# Tuning an antibody Fv against an SRPBCC family protein

A tryptophan on a helical turn, with a second tryptophan right beside it, is the landmark of this site on an SRPBCC family protein from Actinomycetota. The binder is an antibody Fv, made of a VH and a VL chain. All structures and binding outcomes here are computed predictions, not measurements.

Target sequence: MARITVSIELPATPARVWEVVEPIENHTEWMADAVAIRFVNEQRRGVGTKFLCDTKVGPIRLTDHMEITAWEPERVMGVTHTGVVTGTGQFTIEPAATAGHSKFTWSEELHFPWWLGGAIGEVVGGSLVMKTIWRRNLKKLRALFL

Starting Fv: VH: QVQLQESGPGLVKPSETLSLTCTVSGFSVSMYLLHWVRQAPGKGLEWLGVIESNGNTSYNTPFTSRLTISVDTSKNQFSLKLSSVTAADTAVYYCARIGVMFISHWGQGTLVTVSS VL: EIVLTQSPDFQSVTPKEKVTITCRASQSTIWVMHWYQQKPDQSPKLLIKWTDTLESGIPSRFSGSGSGTDFTLTINSLEAEDAATYYCQQVSADTLTFGQGTKLEIK

Computed backbone of the complex, before any changes:
Amino acid sequence: MARITVSIELPATPARVWEVVEPIENHTEWMADAVAIRFVNEQRRGVGTKFLCDTKVGPIRLTDHMEITAWEPERVMGVTHTGVVTGTGQFTIEPAATAGHSKFTWSEELHFPWWLGGAIGEVVGGSLVMKTIWRRNLKKLRALFL
Amino acid sequence: QVQLQESGPGLVKPSETLSLTCTVSGFSVSMYLLHWVRQAPGKGLEWLGVIESNGNTSYNTPFTSRLTISVDTSKNQFSLKLSSVTAADTAVYYCARIGVMFISHWGQGTLVTVSS
Amino acid sequence: EIVLTQSPDFQSVTPKEKVTITCRASQSTIWVMHWYQQKPDQSPKLLIKWTDTLESGIPSRFSGSGSGTDFTLTINSLEAEDAATYYCQQVSADTLTFGQGTKLEIK
């Protein structure tokens, strides 16, 4: 299982950050690997929201199946992956030491099928690739507040 | 030069165990995911299973009770055992090496006939 | 479990014609497809990977396209040497699956 935790300081309050990230459909604006988000039913927010994420990483193109498992406004949004890549992800938002700023943290724990490198890929390169992707995503998120 | 070559008996009796070895060159079996695929005469390709370098295996569902794939890193070989064979197991058997999501290299194939 | 359904099963073709082979996946979880060519009495050979990327040494008359569940292999100007059986292939959670094959023969 590949695990990462990455953080970035955002020049916005937790409430302002939540306002930007709460619309799940807008995550494609800052998640570079997310091509499209398609909801399974009419629910758009809160625990139990189910959506598909069409994902592209280099030549790899797949659809992640996602369900919201944690939803605490201004604090936490968590998901589970139930497709060919399984596991969990969440972001947390907390006040930073600088007034009016936030610390945004993404944590993710994924299990890869054998055709994505399996156990070897998870140990040798999986966490590095995930960190590289998410550091870039967090920089794109910060740009939304500048 | 990447090469894979299947070897083993061409004739196996019903109810017995089909046993094949794949000898590879140009790469180490310890560095790649290795597959067995078969093709019955006049039929399409059927994926049997894969072995990872750590010995973990994944088998196609119809074969989970009969199939064993193993690797011998000291000989740079990997192998297939299929137990309790019937005439339906008559096929050309290929060993193969995967790339990212696709099979990049195939062996020449060896015909195994199951007949009394 | 993913099922890959190719169409047609068989086609008799004339040199220089454009030939299109389709492959439909029963699920859209993976939206890339790989294609293999198998000539009589030979091993399969990788032709196209990741839907539209030609393997090294494959003639440019071959191309691939598609997304979601529907994928195509196109031979833009058929050569006699292209008479073969063509297979599409995907991976899923723990398995690798081939289509049933499309046999092309020269008229």
């Amino acid at each position: 299982m590949a695990r990462i935790t990455v953080s970035i300081e955002l020049p916005a309050t937790p409430a302002r950050v939540w306002e930007v990230v709460e619309p799940i459909e807008n995550h494609t604006e800052w998640m570079a690997d997310a091509v499209a988000i398609r909801f399974v039913n009419e629910q758009r927010r809160g625990v139990g929201t189910k959506f598909l994420c069409d994902t592209k990483v280099g030549p790899i193109r797949l659809t992640d199946h996602m369900e919201i498992t944690a939803w605490e406004p201004e604090r936490v949004m968590g998901v589970t992956h139930t497709g060919v890549v399984t596991g969990t992800g969440q972001f947390t938002i907390e006040p930073a030491a600088t007034a009016g700023h936030s610390k945004f943290t993404w944590s993710e724990e994924l299990h890869f099928p054998w055709w994505l490198g399996g156990a070897i890929g998870e140990v040798v390169g999986g966490s590095l690739v995930m960190k590289t992707i998410w550091r870039r995503n967090l920089k794109k998120l910060r740009a939304l507040f500048l | 030069q990447v090469q894979l070559q299947e070897s083993g008996p061409g004739l196996v009796k019903p109810s017995e165990t089909l046993s094949l070895t794949c000898t590879v060159s140009g790469f180490s079996v310890s560095m790649y995911l290795l597959h067995w695929v078969r093709q019955a005469p006049g039929k399409g390709l059927e994926w049997l299973g894969v072995i990872e370098s750590n010995g973990n295996t994944s088998y196609n569902t119809p074969f989970t009770s009969r199939l064993t794939i193993s690797v011998d890193t000291s000989k740079n070989q990997f192998s297939l055992k299929l137990s309790s064979v019937t005439a339906a197991d008559t096929a050309v058997y290929y060993c193969a090496r995967i790339g990212v999501m696709f099979i990049s290299h195939w062996g020449q194939g060896t015909l195994v006939t199951v007949s009394s | 479990e993913i099922v890959l359904t190719q169409s047609p099963d068989f086609q008799s073709v004339t040199p220089k014609e454009k030939v299109t082979i389709t492959c439909r996946a029963s699920q859209s979880t993976i939206w890339v497809m790989h294609w293999y060519q198998q000539k009589p009495d030979q091993s399969p050979k990788l032709l196209i990977k990741w839907t539209d990327t030609l393997e090294s040494g494959i003639p440019s008359r071959f191309s691939g396209s598609g997304s979601g569940t529907d994928f195509t292999l196109t031979i833009n100007s058929l050569e006699a040497e292209d008479a073969a059986t063509y297979y599409c292939q995907q991976v899923s959670a723990d398995t690798l699956t081939f289509g049933q094959g499309t046999k092309l023969e020269i008229k």

Residues are numbered sequentially along each chain, not by an antibody scheme. In the starting model, target Trp114 lies among VH Leu33, His35, Trp47, Val50, Glu52 and Ile98, together with VL Leu96. Its neighbor, target Trp115, meets VH Met101 and VL Ile30 and Val91. Nearby, VL CDR1 pairs its backbone with the target strand that carries Arg61 and Thr63.

Each variant places one substitution in the parent, meaning the best design so far, and is ranked against it.

## 1. VL A93K

Relative to the parent, VL A93K is predicted to make the Fv a better binder. This CDR3 alanine contributes only a hydrogen bond from its backbone to target Trp115. Lysine keeps that bond and also rests against target Val84, so the gain probably comes from a longer side chain reaching surface that alanine cannot. The substitution is carried forward.

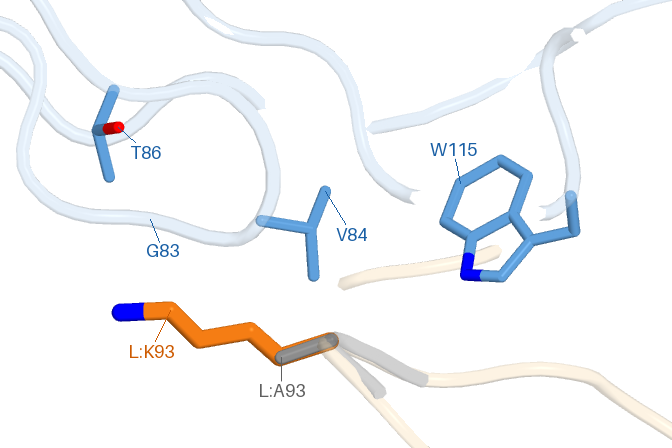
VL A93K, with the old side chain in gray, the new one in orange, and target Gly83, Val84, Thr86 and Trp115 in blue. Here and below, any dashes link polar atoms that lie close in one sampled model; a bond that most other predictions lack is treated as absent in the text.

## 2. VL V91S

VL V91S, when placed in the parent, shifts predicted binding sharply for the worse. The valine, also in CDR3, presses against target Trp115, whereas with serine the Fv has no reliable placement on the target. A small hydroxyl-bearing side chain is likely a poor replacement for hydrocarbon beside an indole ring. The parent keeps valine.

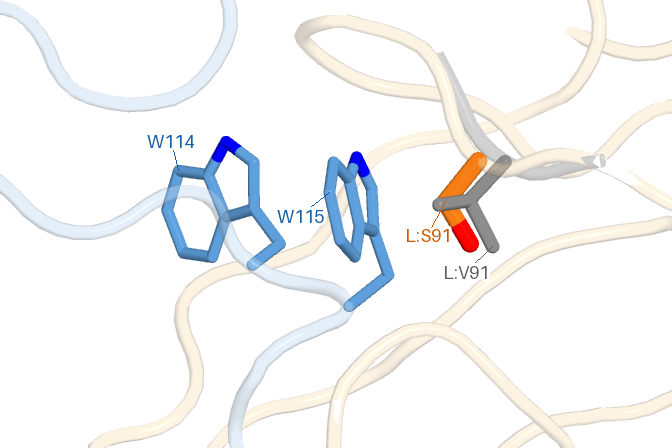
VL V91S beside target Trp114 and Trp115.

## 3. VL V91F

In the VL V91F variant, modelled binding is far weaker than in the parent. Phenylalanine is hydrophobic like valine, yet the complex becomes too uncertain for its contacts to be read. The ring may be too large for the space that valine fills next to target Trp115, which suggests that size matters here as well as chemistry. The variant is set aside.

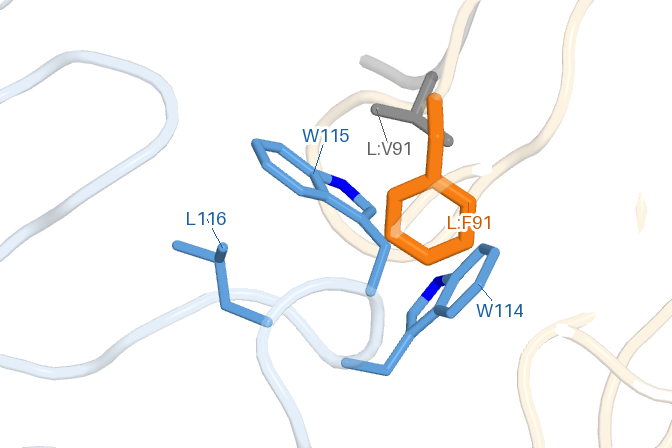
VL V91F laid onto the parent's pose, with target Trp114, Trp115 and Leu116.

## 4. VL W31P

The computed result for VL W31P is much weaker binding. This CDR1 tryptophan lies across target Asp54, Thr55, Arg61 and Leu62. Its backbone pairs with that of Arg61, and it also hydrogen-bonds to Thr63 and the Leu62 backbone.

With proline, no dependable binding arrangement emerges. Proline removes the broad aromatic surface, lacks a backbone NH and restricts the loop's shape, and any of these could undo the fit against the strand. Tryptophan stays.

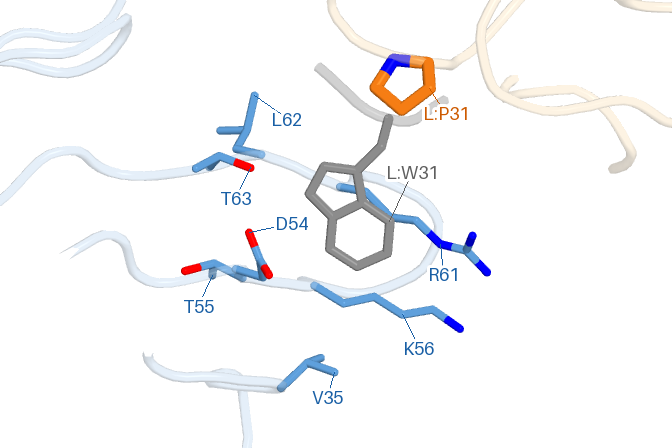
VL W31P with target Asp54, Thr55, Arg61, Leu62, Thr63 and their neighbors.

## 5. VH S58H

Compared with the parent, VH S58H yields a better predicted binder. Serine at this CDR2 position only grazes target Trp114, while histidine sits firmly against it. The imidazole plausibly extends the wall of VH residues around the indole. The backbone hydrogen bond from VL Lys93 to target Trp115 disappears, so a variant can rise even as it gives up a contact. VH S58H joins VL A93K in the parent.

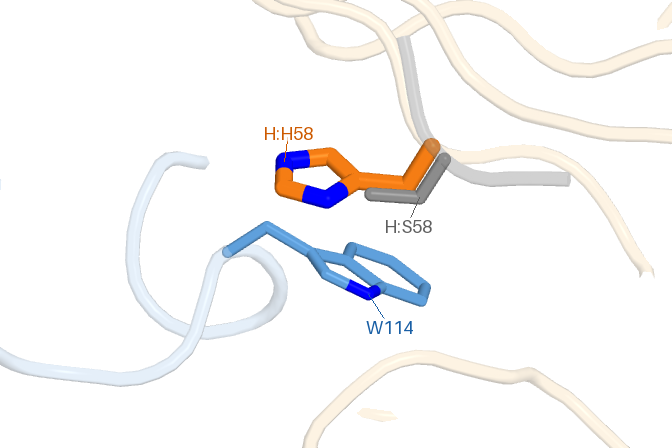
VH S58H next to target Trp114.

## 6. VL I30L

Placing VL I30L in the parent brings a large unfavorable shift in computed binding. The CDR1 isoleucine contacts target Trp115, and the leucine variant cannot be positioned with confidence. These side chains have the same size and similar hydrophobicity but branch at different carbons. Shape is therefore the likely issue, either against the indole or within the loop. Isoleucine is retained.

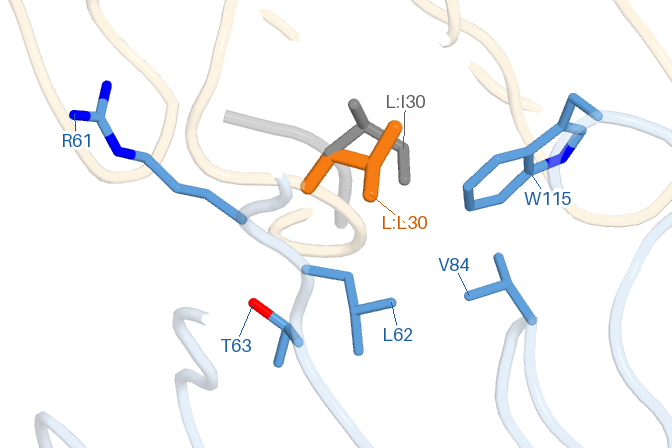
VL I30L with target Arg61, Leu62, Thr63, Val84 and Trp115.

## 7. VL V91T

In the VL V91T variant, the hold on the target is predicted to be far weaker than in the parent. Threonine touches target Trp115 just as valine does, so the contacts alone do not explain the drop.

Threonine nearly matches valine's shape, with a hydroxyl in place of a methyl group, and burying that hydroxyl may be costly. Taken with serine and phenylalanine, it suggests that the position needs a side chain both compact and nonpolar. The parent is unchanged.

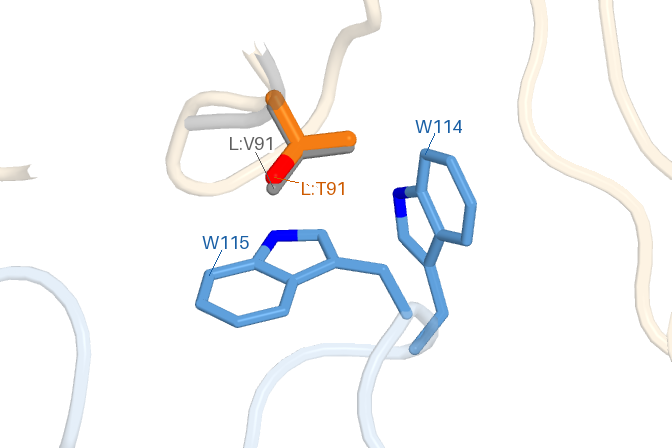
VL V91T beside target Trp114 and Trp115.

## 8. VH I98V

Computed binding for VH I98V is essentially unaltered. The CDR3 isoleucine leans on target Trp114, whereas valine, one carbon shorter, makes no consistent contact with the target. That particular contact apparently contributes little. With no clear gain, the parent keeps isoleucine.

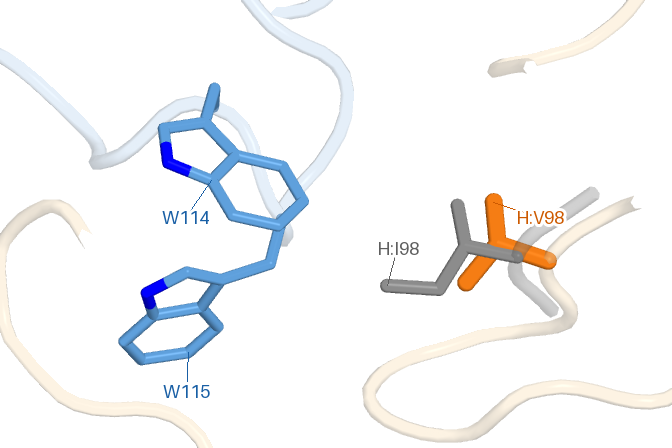
VH I98V with target Trp114 and Trp115.

## 9. VL K93N

Relative to the parent, VL K93N is expected to make the Fv a much poorer binder. Lysine reaches target Val84, but the shorter, polar asparagine finds no lasting partner.

The changes also spread. VH Ile98 and VL Leu96 lose contact with target Trp114 while VL Val91 gains it, and the VL Ser92 backbone no longer bonds to target Trp115. The size of the loss may reflect a reseating of both tryptophans on top of the missing Val84 contact. Lysine remains.

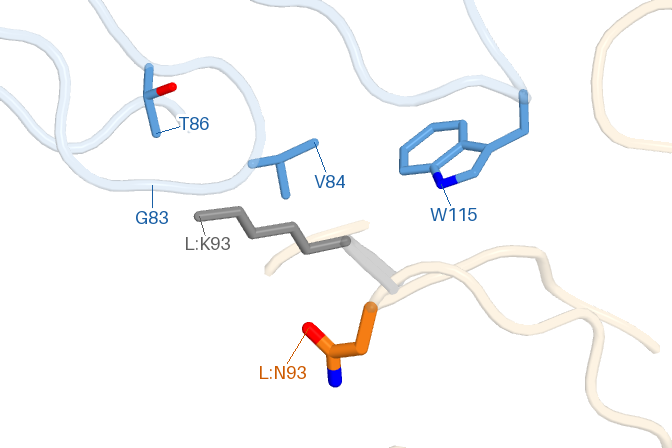
VL K93N with target Gly83, Val84, Thr86 and Trp115.

## 10. VL W50H

VL W50H, introduced into the parent, shifts modelled binding unfavorably. Both residues at this CDR2 position lie against target Pro59, but the variant loses the contact between VH Val100 and target Ile60. Proline rings pack well on aromatic faces, and the smaller, more polar imidazole probably offers less than an indole does. The substitution is not kept.

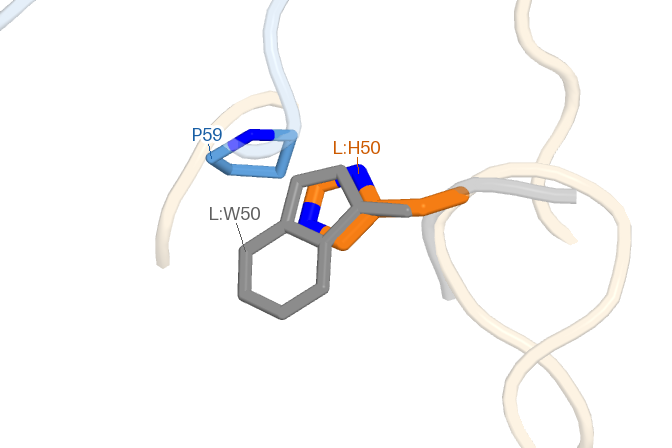
VL W50H next to target Pro59.

## 11. VL L96G

With VL L96G, the predicted association is far weaker than the parent's. This CDR3 leucine helps surround target Trp114, and the glycine variant gives no trustworthy model of the complex. Removing the side chain could leave a cavity where VH and VL meet, make the loop more flexible, or both. Leucine stays.

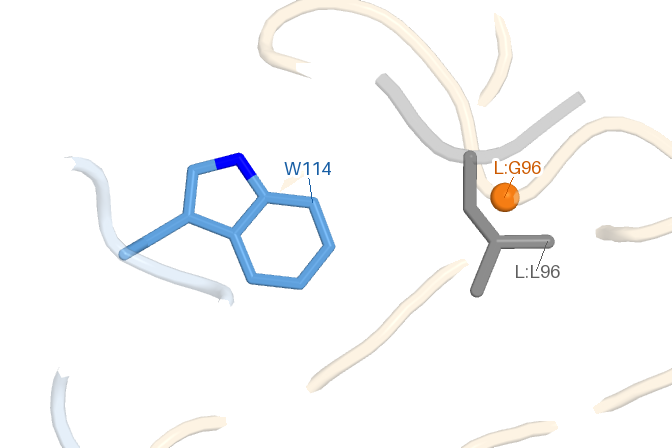
VL L96G next to target Trp114.

## 12. VL K93F

For VL K93F, the computation gives weaker binding. Phenylalanine preserves the contact with target Val84 and restores this position's backbone hydrogen bond to target Trp115. Elsewhere, VH Leu33 picks up target Gly118, while VL Ser92 loses its backbone bond to Trp115.

These exchanges do not clearly account for the result. Lysine's flexible stem and charged tip may suit this spot better than a rigid ring. The parent keeps lysine.

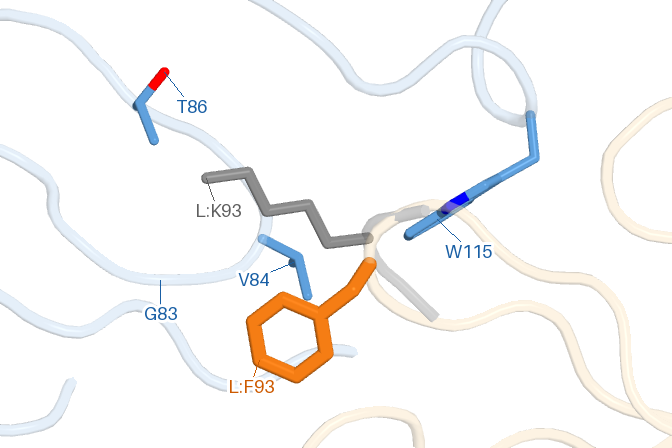
VL K93F with target Gly83, Val84, Thr86 and Trp115.

## 13. VL V32W

Against the parent, VL V32W makes a far poorer predicted binder. The CDR1 valine sits against target Arg61, and with tryptophan the Fv finds no well-defined position. Because the adjacent VL Trp31 pairs its backbone with that same arginine, the added bulk may hold the loop away from the strand. The variant is dropped.

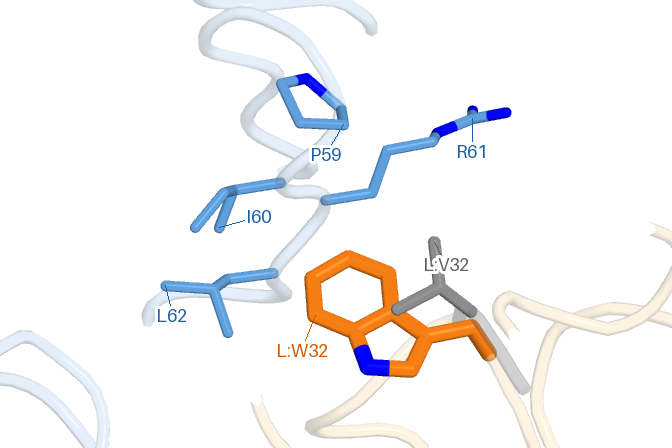
VL V32W with target Pro59, Ile60, Arg61 and Leu62.

## 14. VH I98H

VH I98H, when placed in the parent, shifts predicted binding favorably. Where isoleucine touches only target Trp114, histidine contacts both tryptophans and hydrogen-bonds to the Trp115 backbone. VH Met101 also pairs its backbone with that of Trp115 and reaches target Leu116, although VL Leu96 loses contact with Trp114.

Since valine and isoleucine perform alike here, the benefit probably comes from what neither offers: a ring that can both pack and form a hydrogen bond, helping VH CDR3 settle against the helix. The substitution is carried forward.

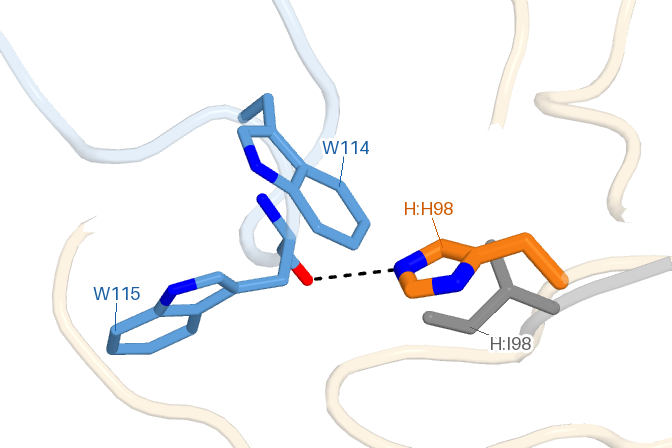
VH I98H with target Trp114 and Trp115.

## The resulting design and what the target favors

The best design combines VL A93K, VH S58H and VH I98H. It is predicted to bind far better than the starting Fv, and its interface is modelled with confidence.

Final Fv: VH: QVQLQESGPGLVKPSETLSLTCTVSGFSVSMYLLHWVRQAPGKGLEWLGVIESNGNTHYNTPFTSRLTISVDTSKNQFSLKLSSVTAADTAVYYCARHGVMFISHWGQGTLVTVSS VL: EIVLTQSPDFQSVTPKEKVTITCRASQSTIWVMHWYQQKPDQSPKLLIKWTDTLESGIPSRFSGSGSGTDFTLTINSLEAEDAATYYCQQVSKDTLTFGQGTKLEIK

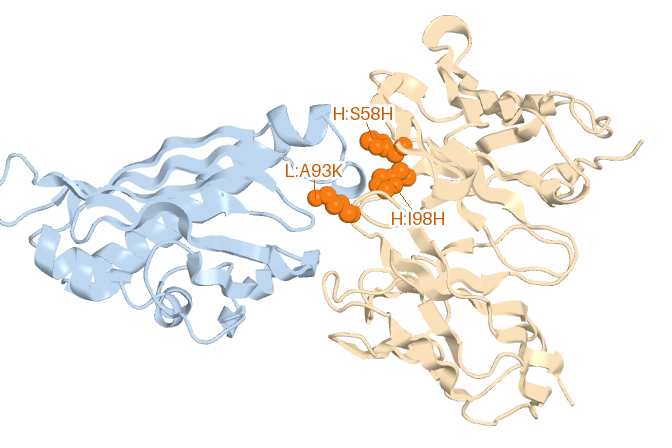
The whole final complex, with the target in pale blue, the Fv in pale orange, and the side chains that differ from the start as orange spheres.

The predictions favor a close enclosure of the target's paired tryptophans. Around Trp114, VH Leu33, His35, Trp47 and Val50 are joined by histidines at VH 58 and 98, the latter also bonding to the target backbone. Beside Trp115, the preference is for nonpolar, beta-branched side chains, namely VL Ile30 and Val91. Leucine is strongly preferred to glycine at VL 96, even though its direct contact is absent from the final model.

Along the target strand, the models favor backbone pairing by VL Thr29 and Trp31, with a broad aromatic side chain at VL 31 and a compact one at VL 32. Target Pro59 is better served by tryptophan than by histidine at VL 50. At VL 93, the long, flexible lysine ranks above alanine, asparagine and phenylalanine. It lies against target Val84 in earlier models and hydrogen-bonds to the target Gly83 backbone in the final one.

The predictions argue against polarity at VL 91, large rings at VL 91 or 32, proline at VL 31 and altered branching at VL 30. Next to target Trp115, even substitutions that look conservative can carry a large predicted cost.